# Mutating a minibinder against CbiJ

The target is the CbiJ protein from Acetoanaerobium, possibly a single domain of it.

Target sequence: MLGGTKEAHELCDYLIAEEIEFYLSVATDYAIDIFKAYDKYMIVGKLDKNGIINFCEKNNVDLIVDITHPYAFVVSQNAIEATSEMGISYLRYERQSSSAYSDENIYYVETHEEAIKLAMTLSDKIFLTVGSNNADIYAPYNQSVDIFIRILPKSDLVKKCEDLGFKNSNIIAMQGPFSKALNKAMLTSTNAGVLITKESGNLGGFMDKLEACIELDVKLIVVQRPIVNYPLMFNDIEVLKRVIREK

Starting minibinder: MIDSDDTEVYIFEMEYEGGIASSYIYALSPKEAYKLFKKMAAKQGSFKEIFKRLEKNFVKKYGLKQ

Predicted structure:
């Protein structure tokens, strides 16, 4: 069992009550404090694919239940690859909304078109970290709002953005990595009220953007959350419990 | 690494016992997603009936032919 959420508490309690043998993996010291009551089942530390395989083989594990946060996609990917290699089962639980998820500072949308339309309701100054390949989708909206775009420092990409109608003063041609401090400076200097980003395969870079936005009270719009190829996922914890029980 | 890939997420989903069961596959087309789904499902140790129902719903949704 992988996770550090409230639902992980509920599942642990169920498994104990049903006398189902389990191990709980947590990745952070913060999660250790939250799950202190389950200490005798706990495995602490980061597990890569081979670490997961070795543990599951040693302990005769035949099912991994993943209840990790959506942004823990590296851990989820490692578990998926481990279960696939071993021929054992993978289940994920994730609460699902029938509408786009949001909280005070973060909005998830499915498309770049949805992102820019939402962003324009929130601010007249919008900062893009979506890459130059998506610039054409945003370019028409330069007529209505100030759009800043961050791209690689290549002359052909700068020219592409110019030809699409981005103001030269609004093109930031710079190679990463972009720390939290650097993202804050760029958001501050542009006076952006919204940051639009997409999954780029760099979890650390995403967290740097998120933290910068939170500290500045800038709204973050994420085009498609970080998604791995989940073999099997349920959105209802009671359904998940029954599926585990029936295995 | 700067180019986003051209893949899209394809969701294999169904109502299951009052909730939603789903699988997520990144692919270039529904046909490729179907092939990748079958390969993934074959590597799972259990839940073959759930995977078969997810497959059937996806085939129906995209009008795929055998």
């Amino acid at each position: 069992m992988l996770g550090g959420t409230k639902e992980a508490h509920e599942l642990c309690d169920y498994l104990i009550a049903e006398e189902i043998e389990f191990y709980l993996s947590v990745a952070t010291d913060y999660a250790i404090d939250i799950f202190k009551a389950y200490d005798k089942y706990m495995i602490v530390g980061k597990l890569d694919k081979n670490g997961i395989i070795n543990f599951c083989e040693k302990n005769n594990v035949d099912l991994i239940v993943d209840i990790t946060h959506p942004y823990a996609f590296v851990v989820s990917q490692n578990a998926i690859e481990a279960t696939s290699e071993m021929g054992i089962s993978y289940l994920r639980y994730e609460r699902q909304s029938s509408s786009a998820y949001s909280d005070e500072n973060i909005y998830y949308v499915e498309t770049h078109e949805e992102a820019i339309k939402l962003a324009m309701t929130l601010s007249d100054k919008i900062f893009l970290t979506v890459g130059s390949n998506n610039a054409d989708i945003y370019a028409p909206y330069n007529q209505s709002v100030d759009i800043f775009i961050r791209i690689l420092p290549k002359s052909d990409l700068v020219k592409k953005c110019e030809d699409l109608g981005f103001k030269n003063s609004n093109i930031i041609a710079m190679q990463g990595p972009f720390s939290k401090a650097l993202n804050k400076a760029m958001l501050t200097s542009t006076n952006a009220g919204v940051l639009i980003t997409k999954e780029s395969g760099n979890l650390g870079g995403f967290m740097d953007k998120l933290e910068a936005c939170i500290e500045l009270d800038v709204k973050l719009i994420v085009v498609q959350r970080p998604i791995v190829n989940y073999p099997l996922m349920f959105n209802d914890i009671e359904v998940l419990k029954r599926v585990i029980r029936e295995k | 690494m700067i180019d986003s890939d051209d893949t899209e997420v394809y969701i294999f989903e169904m109502e299951y016992e009052g909730g939603i069961a789903s699988s997520y596959i990144y692919a270039l087309s529904p046909k490729e997603a179907y092939k990748l789904f079958k390969k993934m499902a074959a590597k799972q140790g259990s839940f073959k009936e759930i995977f078969k129902r997810l497959e059937k719903n996806f085939v129906k949704k995209y009008g795929l032919k055998q």

All structures and binding outcomes here are computed predictions, not measurements.

## Y24H

Y24H ranks about the same as the starting design, which remains the current lead. On the binder's second strand, Tyr24 packs against the target's Ile227, Tyr230 and Met233 and makes a main-chain hydrogen bond with Tyr230. The smaller histidine gives up Ile227 but keeps the rest, so the full reach of tyrosine seems dispensable.

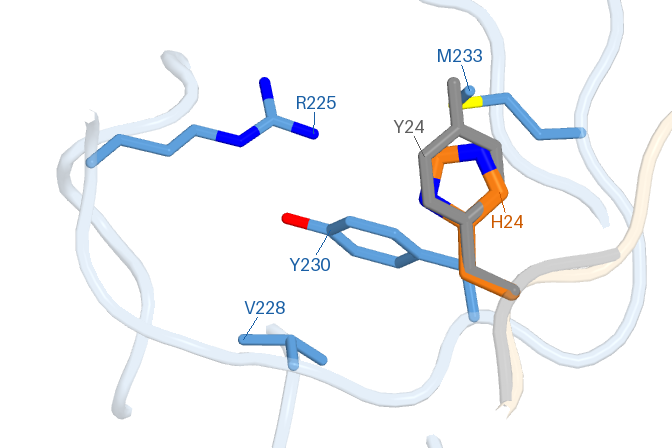
Y24H near the target's Tyr230 and Met233, with the old side chain in gray, the new one in orange and target residues in blue. In every panel, a dashed line is a polar contact in that particular model; a bond that most other predictions lack is treated as absent in the text.

## M40W+F47W

With M40W+F47W the modelled interaction gets weaker, and neither mutation is kept. Met40, on the binder's first helix, rests on the target's Pro231; tryptophan also reaches Ile80 and Asn229. The binder's loop residue Phe47 sits among the target's Leu63, Ser89, Leu91, Leu232, Val243 and Lys247, and tryptophan keeps these while hydrogen bonding to the Val243 backbone. However, the binder's Gln44 and Phe51 come off Pro231. The extra bulk may displace neighbours, though I can't tell which tryptophan matters.

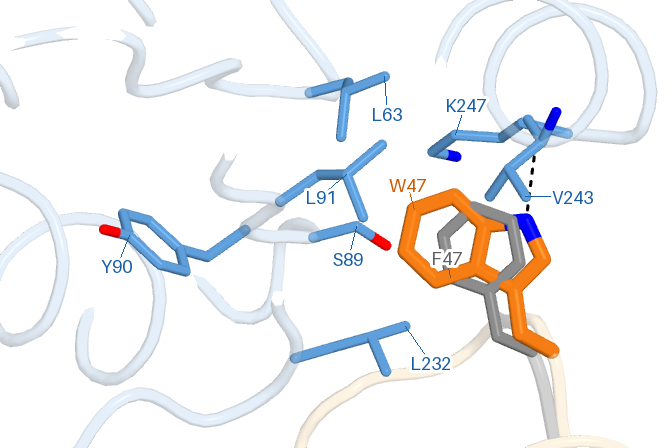
F47W among the target's Leu63, Ser89, Leu91, Leu232, Val243 and Lys247.

## E17W+M40V

E17W+M40V leaves predicted binding essentially unchanged, so the current lead stands. Glu17, in the loop between the binder's strands, forms a salt bridge and a backbone hydrogen bond with the target's Arg242, but also lies near the like-charged Glu246. Tryptophan simply leans on Arg242, while the binder's Val40 still covers the target's Pro231. Losing attraction and repulsion together may come out even, although the two mutations could also offset each other.

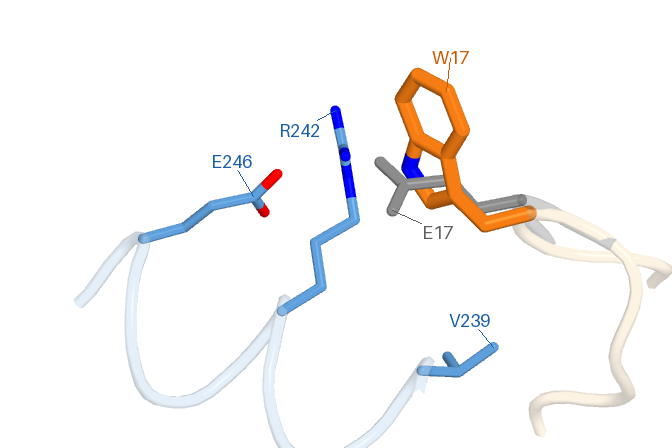
E17W beside the target's Val239, Arg242 and Glu246.

## M40I+L54F

The M40I+L54F design is a poorer predicted binder and is dropped. Isoleucine keeps methionine's contact with the target's Pro231. Leu54, on the binder's second helix, only grazes the target's Leu232, and phenylalanine packs against it properly. Meanwhile the binder's Ile50 loses Leu232, and its Phe47 and Ile20 lose packing on the target's Leu63 and Asn235, respectively. The ring may be competing for occupied space, but this pair doesn't isolate it.

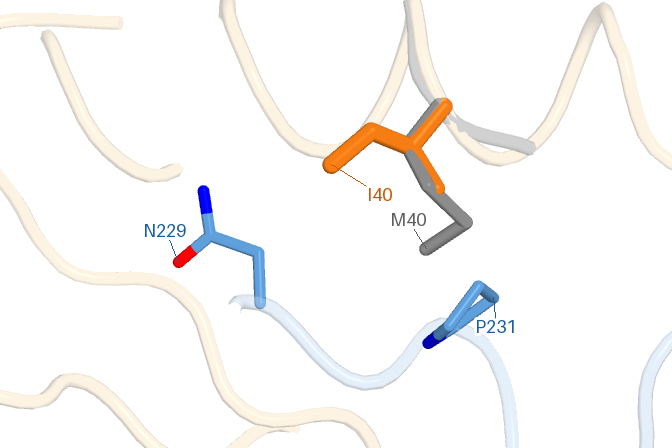
M40I next to the target's Asn229 and Pro231.

## S23T+F51Q

S23T+F51Q ranks worse than the current lead and is not carried forward. On the binder's second strand, threonine preserves Ser23's hydrogen bond to the backbone of the target's Pro231 and adds packing there. On the second helix, Phe51 covers the target's Pro231 and Leu232, whereas glutamine finds no lasting contact. I suspect that uncovering this hydrophobic patch is the cost, although the threonine isn't tested alone.

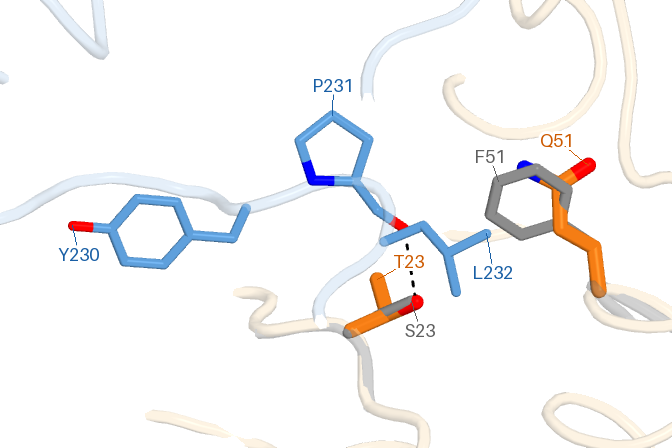
S23T and F51Q around the target's Tyr230, Pro231 and Leu232.

## E17N

E17N makes no real difference to the ranking, and the current lead keeps its glutamate. The short, neutral asparagine only brushes the target's Val239 and Arg242, giving up both the salt bridge and the unfavourable approach to Glu246. This single mutation suggests that a negative charge here brings little net benefit.

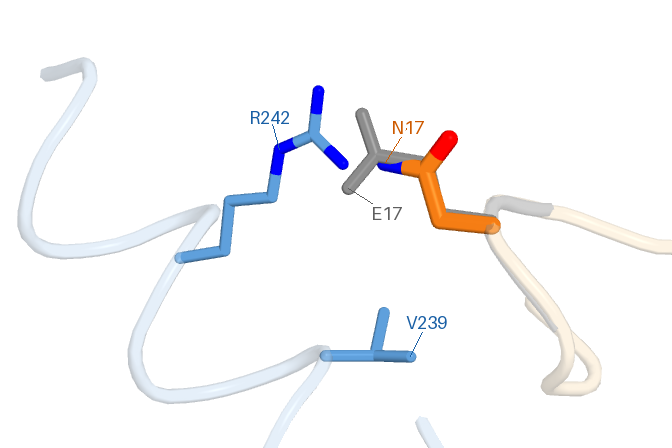
E17N facing the target's Val239 and Arg242.

## F47T

The F47T design is predicted to bind more weakly, so Phe47 stays. Of the largely hydrophobic pocket that the ring fills, threonine touches only the target's Leu232, presumably leaving a cavity. The binder's N-terminal residues pick up contacts with the target's Leu152, Gln175 and Gly176, but these evidently don't compensate.

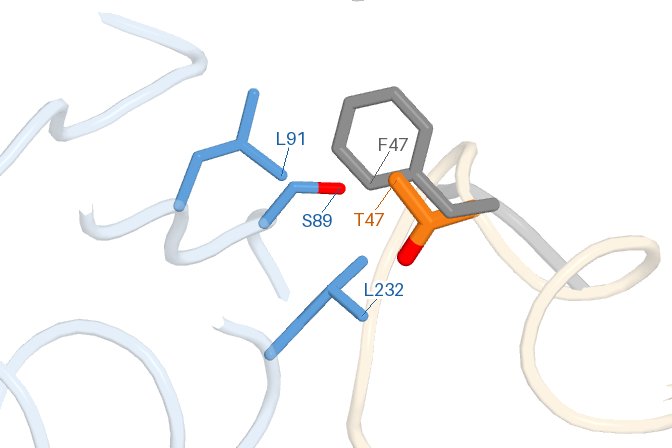
F47T with the target's Ser89, Leu91 and Leu232.

## M40E

M40E weakens the modelled interaction and is set aside. Glutamate still lies on the target's Pro231, and the binder's Ser46 even gains a hydrogen bond to the target's Lys247, so lost contacts aren't the explanation. More likely, a carboxylate pays to shed water against a nonpolar proline ring that offers it no partner.

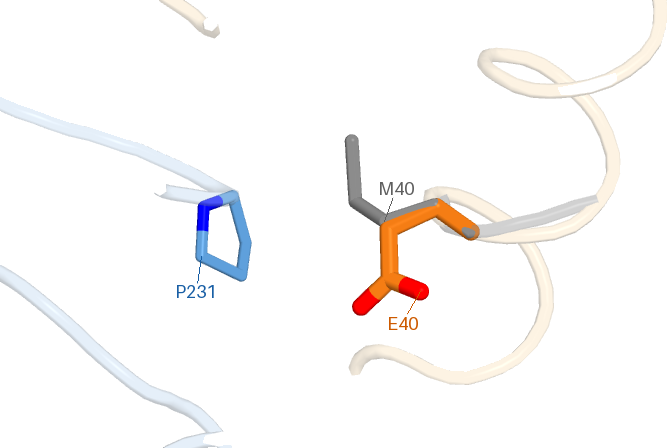
M40E against the target's Pro231.

## L54F

On its own, L54F ranks worse, leaving the current lead in place. Phenylalanine again turns a glancing contact with the target's Leu232 into real packing, but the binder's Gln44 and Phe51 lose the target's Pro231, despite some gains near the binder's N-terminus. Both Phe54 designs disturb neighbouring contacts, which suggests that an aromatic ring crowds this spot.

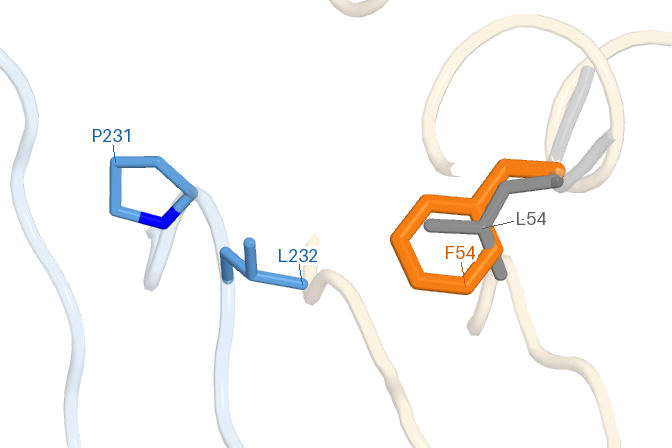
L54F near the target's Pro231 and Leu232.

## S4T

Predicted binding holds level with S4T, and the mutation isn't adopted. Ser4, in the binder's N-terminal loop, has no stable partner. Threonine packs on the target's Leu152, and the binder's Asp3 and Glu8 hydrogen bond to the target's Gly176 and Asn133, respectively. Those bonds also appear with distant mutations, so they may just reflect a mobile tail.

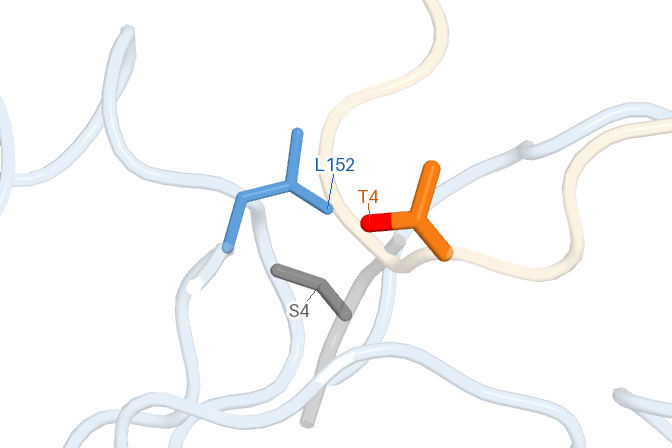
S4T beside the target's Leu152.

## E17Q+F51Y

E17Q+F51Y is predicted to bind more tightly and becomes the current lead. Glutamine keeps the backbone hydrogen bond to the target's Arg242, replaces the salt bridge with a side-chain hydrogen bond, and packs on Val239. It has glutamate's reach without the charge near Glu246, which could explain a benefit that the shorter asparagine doesn't give. The binder's Tyr51 preserves the aromatic cover over the target's Pro231 and Leu232. Either mutation, or both, could be responsible.

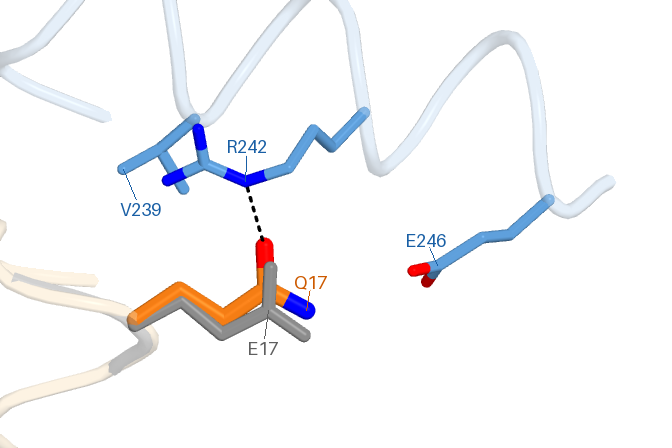
E17Q with the target's Val239, Arg242 and Glu246.

## I2E+S46G

Adding I2E+S46G makes the modelled interaction stronger, and both join the current lead. In the binder's tail, Ile2 hardly reaches the target's Gln175, whereas glutamate hydrogen bonds to it. In the loop before Phe47, glycine gives up Ser46's packing on the target's Lys247 but keeps the backbone hydrogen bond to Ser89. The binder's Gln17 and Gln44 also gain hydrogen bonds, to the target's Glu246 and Thr83, respectively. Glycine may let the loop settle better, but I can't divide the credit.

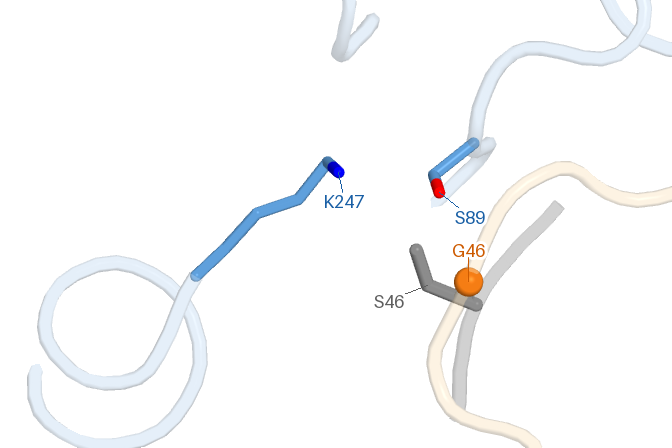
S46G near the target's Ser89 and Lys247.

## M40L+L54Y

M40L+L54Y ranks far worse, and both mutations are discarded. Leucine keeps the target's Pro231 and adds Asn229, while tyrosine packs on Leu232, which Leu54 only skims. Other contacts are gained, but the binder's Thr7 and Ser23 lose hydrogen bonds to the target backbone at Ser200 and Tyr230, respectively. Another ring at binder position 54 fits the crowding idea, though Leu40 may contribute and the contacts don't account for so large a drop.

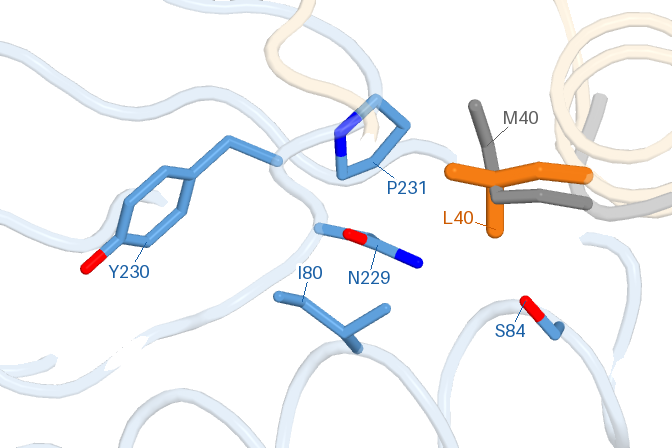
M40L among the target's Ile80, Ser84, Asn229, Tyr230 and Pro231.

## M14L

M14L ranks level with the current lead and is not retained. Neither methionine nor leucine at this position on the binder's first strand makes a steady contact with the target, so a conservative swap plausibly matters little. The binder's Tyr16 and Tyr24 lose packing on the target's Phe234 and Ile227, respectively, without apparent cost.

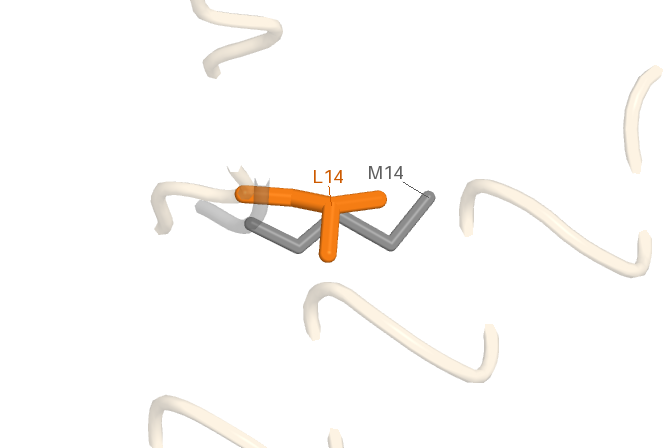
M14L, with no target residue close enough to be drawn.

## D5A

D5A gives a better predicted binder, which takes over as the current lead. Asp5, in the binder's tail, forms salt bridges with the target's Arg150 and Lys209, packs on Thr129 and makes a backbone hydrogen bond to Lys198. Alanine keeps none of this, and the binder's Asp3 and Asp6 lose contacts too. The contacts don't explain the gain; perhaps holding a flexible, charged tail against the target costs more than it returns.

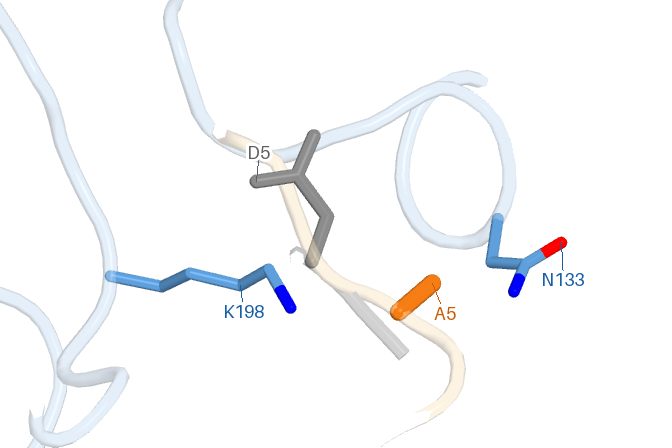
D5A near the target's Asn133 and Lys198.

## D3Y

With D3Y the ranking barely moves, so the current lead keeps Asp3. That tail residue rests on the target's Gly131, whereas tyrosine packs on Gly201 and Ile227 and hydrogen bonds to Asn229. The binder's Tyr16 meanwhile loses the target's Val239. As with S4T, extra tail contacts bring no predicted advantage.

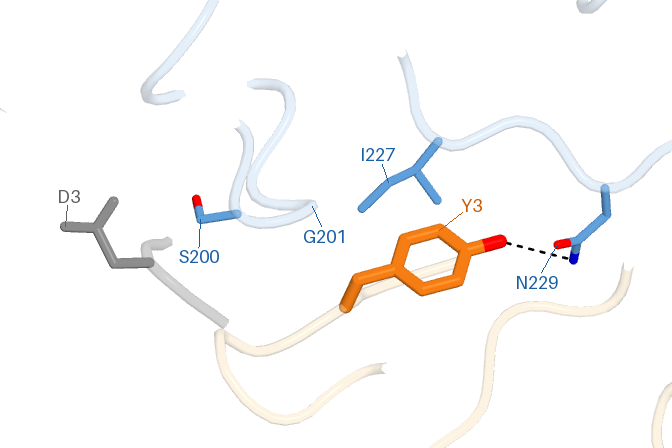
D3Y beside the target's Ser200, Gly201, Ile227 and Asn229.

## The resulting design and what CbiJ wants

The best design carries I2E+D5A+E17Q+S46G+F51Y. It ranks far better than the start, and its interface is confidently predicted.

Final sequence: MEDSADTEVYIFEMEYQGGIASSYIYALSPKEAYKLFKKMAAKQGGFKEIYKRLEKNFVKKYGLKQ

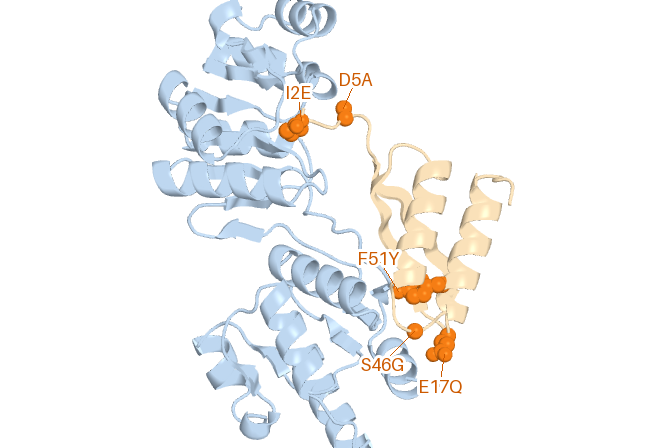
The whole final complex, with the target in pale blue, the binder in pale orange and the side chains that differ from the start as orange spheres.

The modelled interface is built on the binder's second strand, where Ile20, Ser22 and Tyr24 pair through their main chains with the target's Asn235, Met233 and Tyr230. The binder's Tyr16 and Ala21 cover the target's Phe234, and its loop from Gln44 to Gly46 hydrogen bonds along the target's Ile88 to Tyr90.

Around that framework, the predictions favor phenylalanine at binder position 47, filling the pocket formed by the target's Leu91, Leu232 and Val243. Over the target's Pro231 and Leu232, they favor an aromatic ring at binder position 51 and an uncharged side chain at 40, where nothing tried beats methionine. Facing the target's Arg242 and Glu246, neutral glutamine looks best at binder position 17. That choice, like Tyr51, Glu2 and Gly46, is supported only as part of a pair; alanine at position 5 is the one gain shown alone.

On the binder, the predictions argue against shrinking Phe47 to threonine, putting a negative charge at position 40, or placing an aromatic ring at 54. They also give little reason to chase contacts with the N-terminal tail, where even salt bridges prove expendable.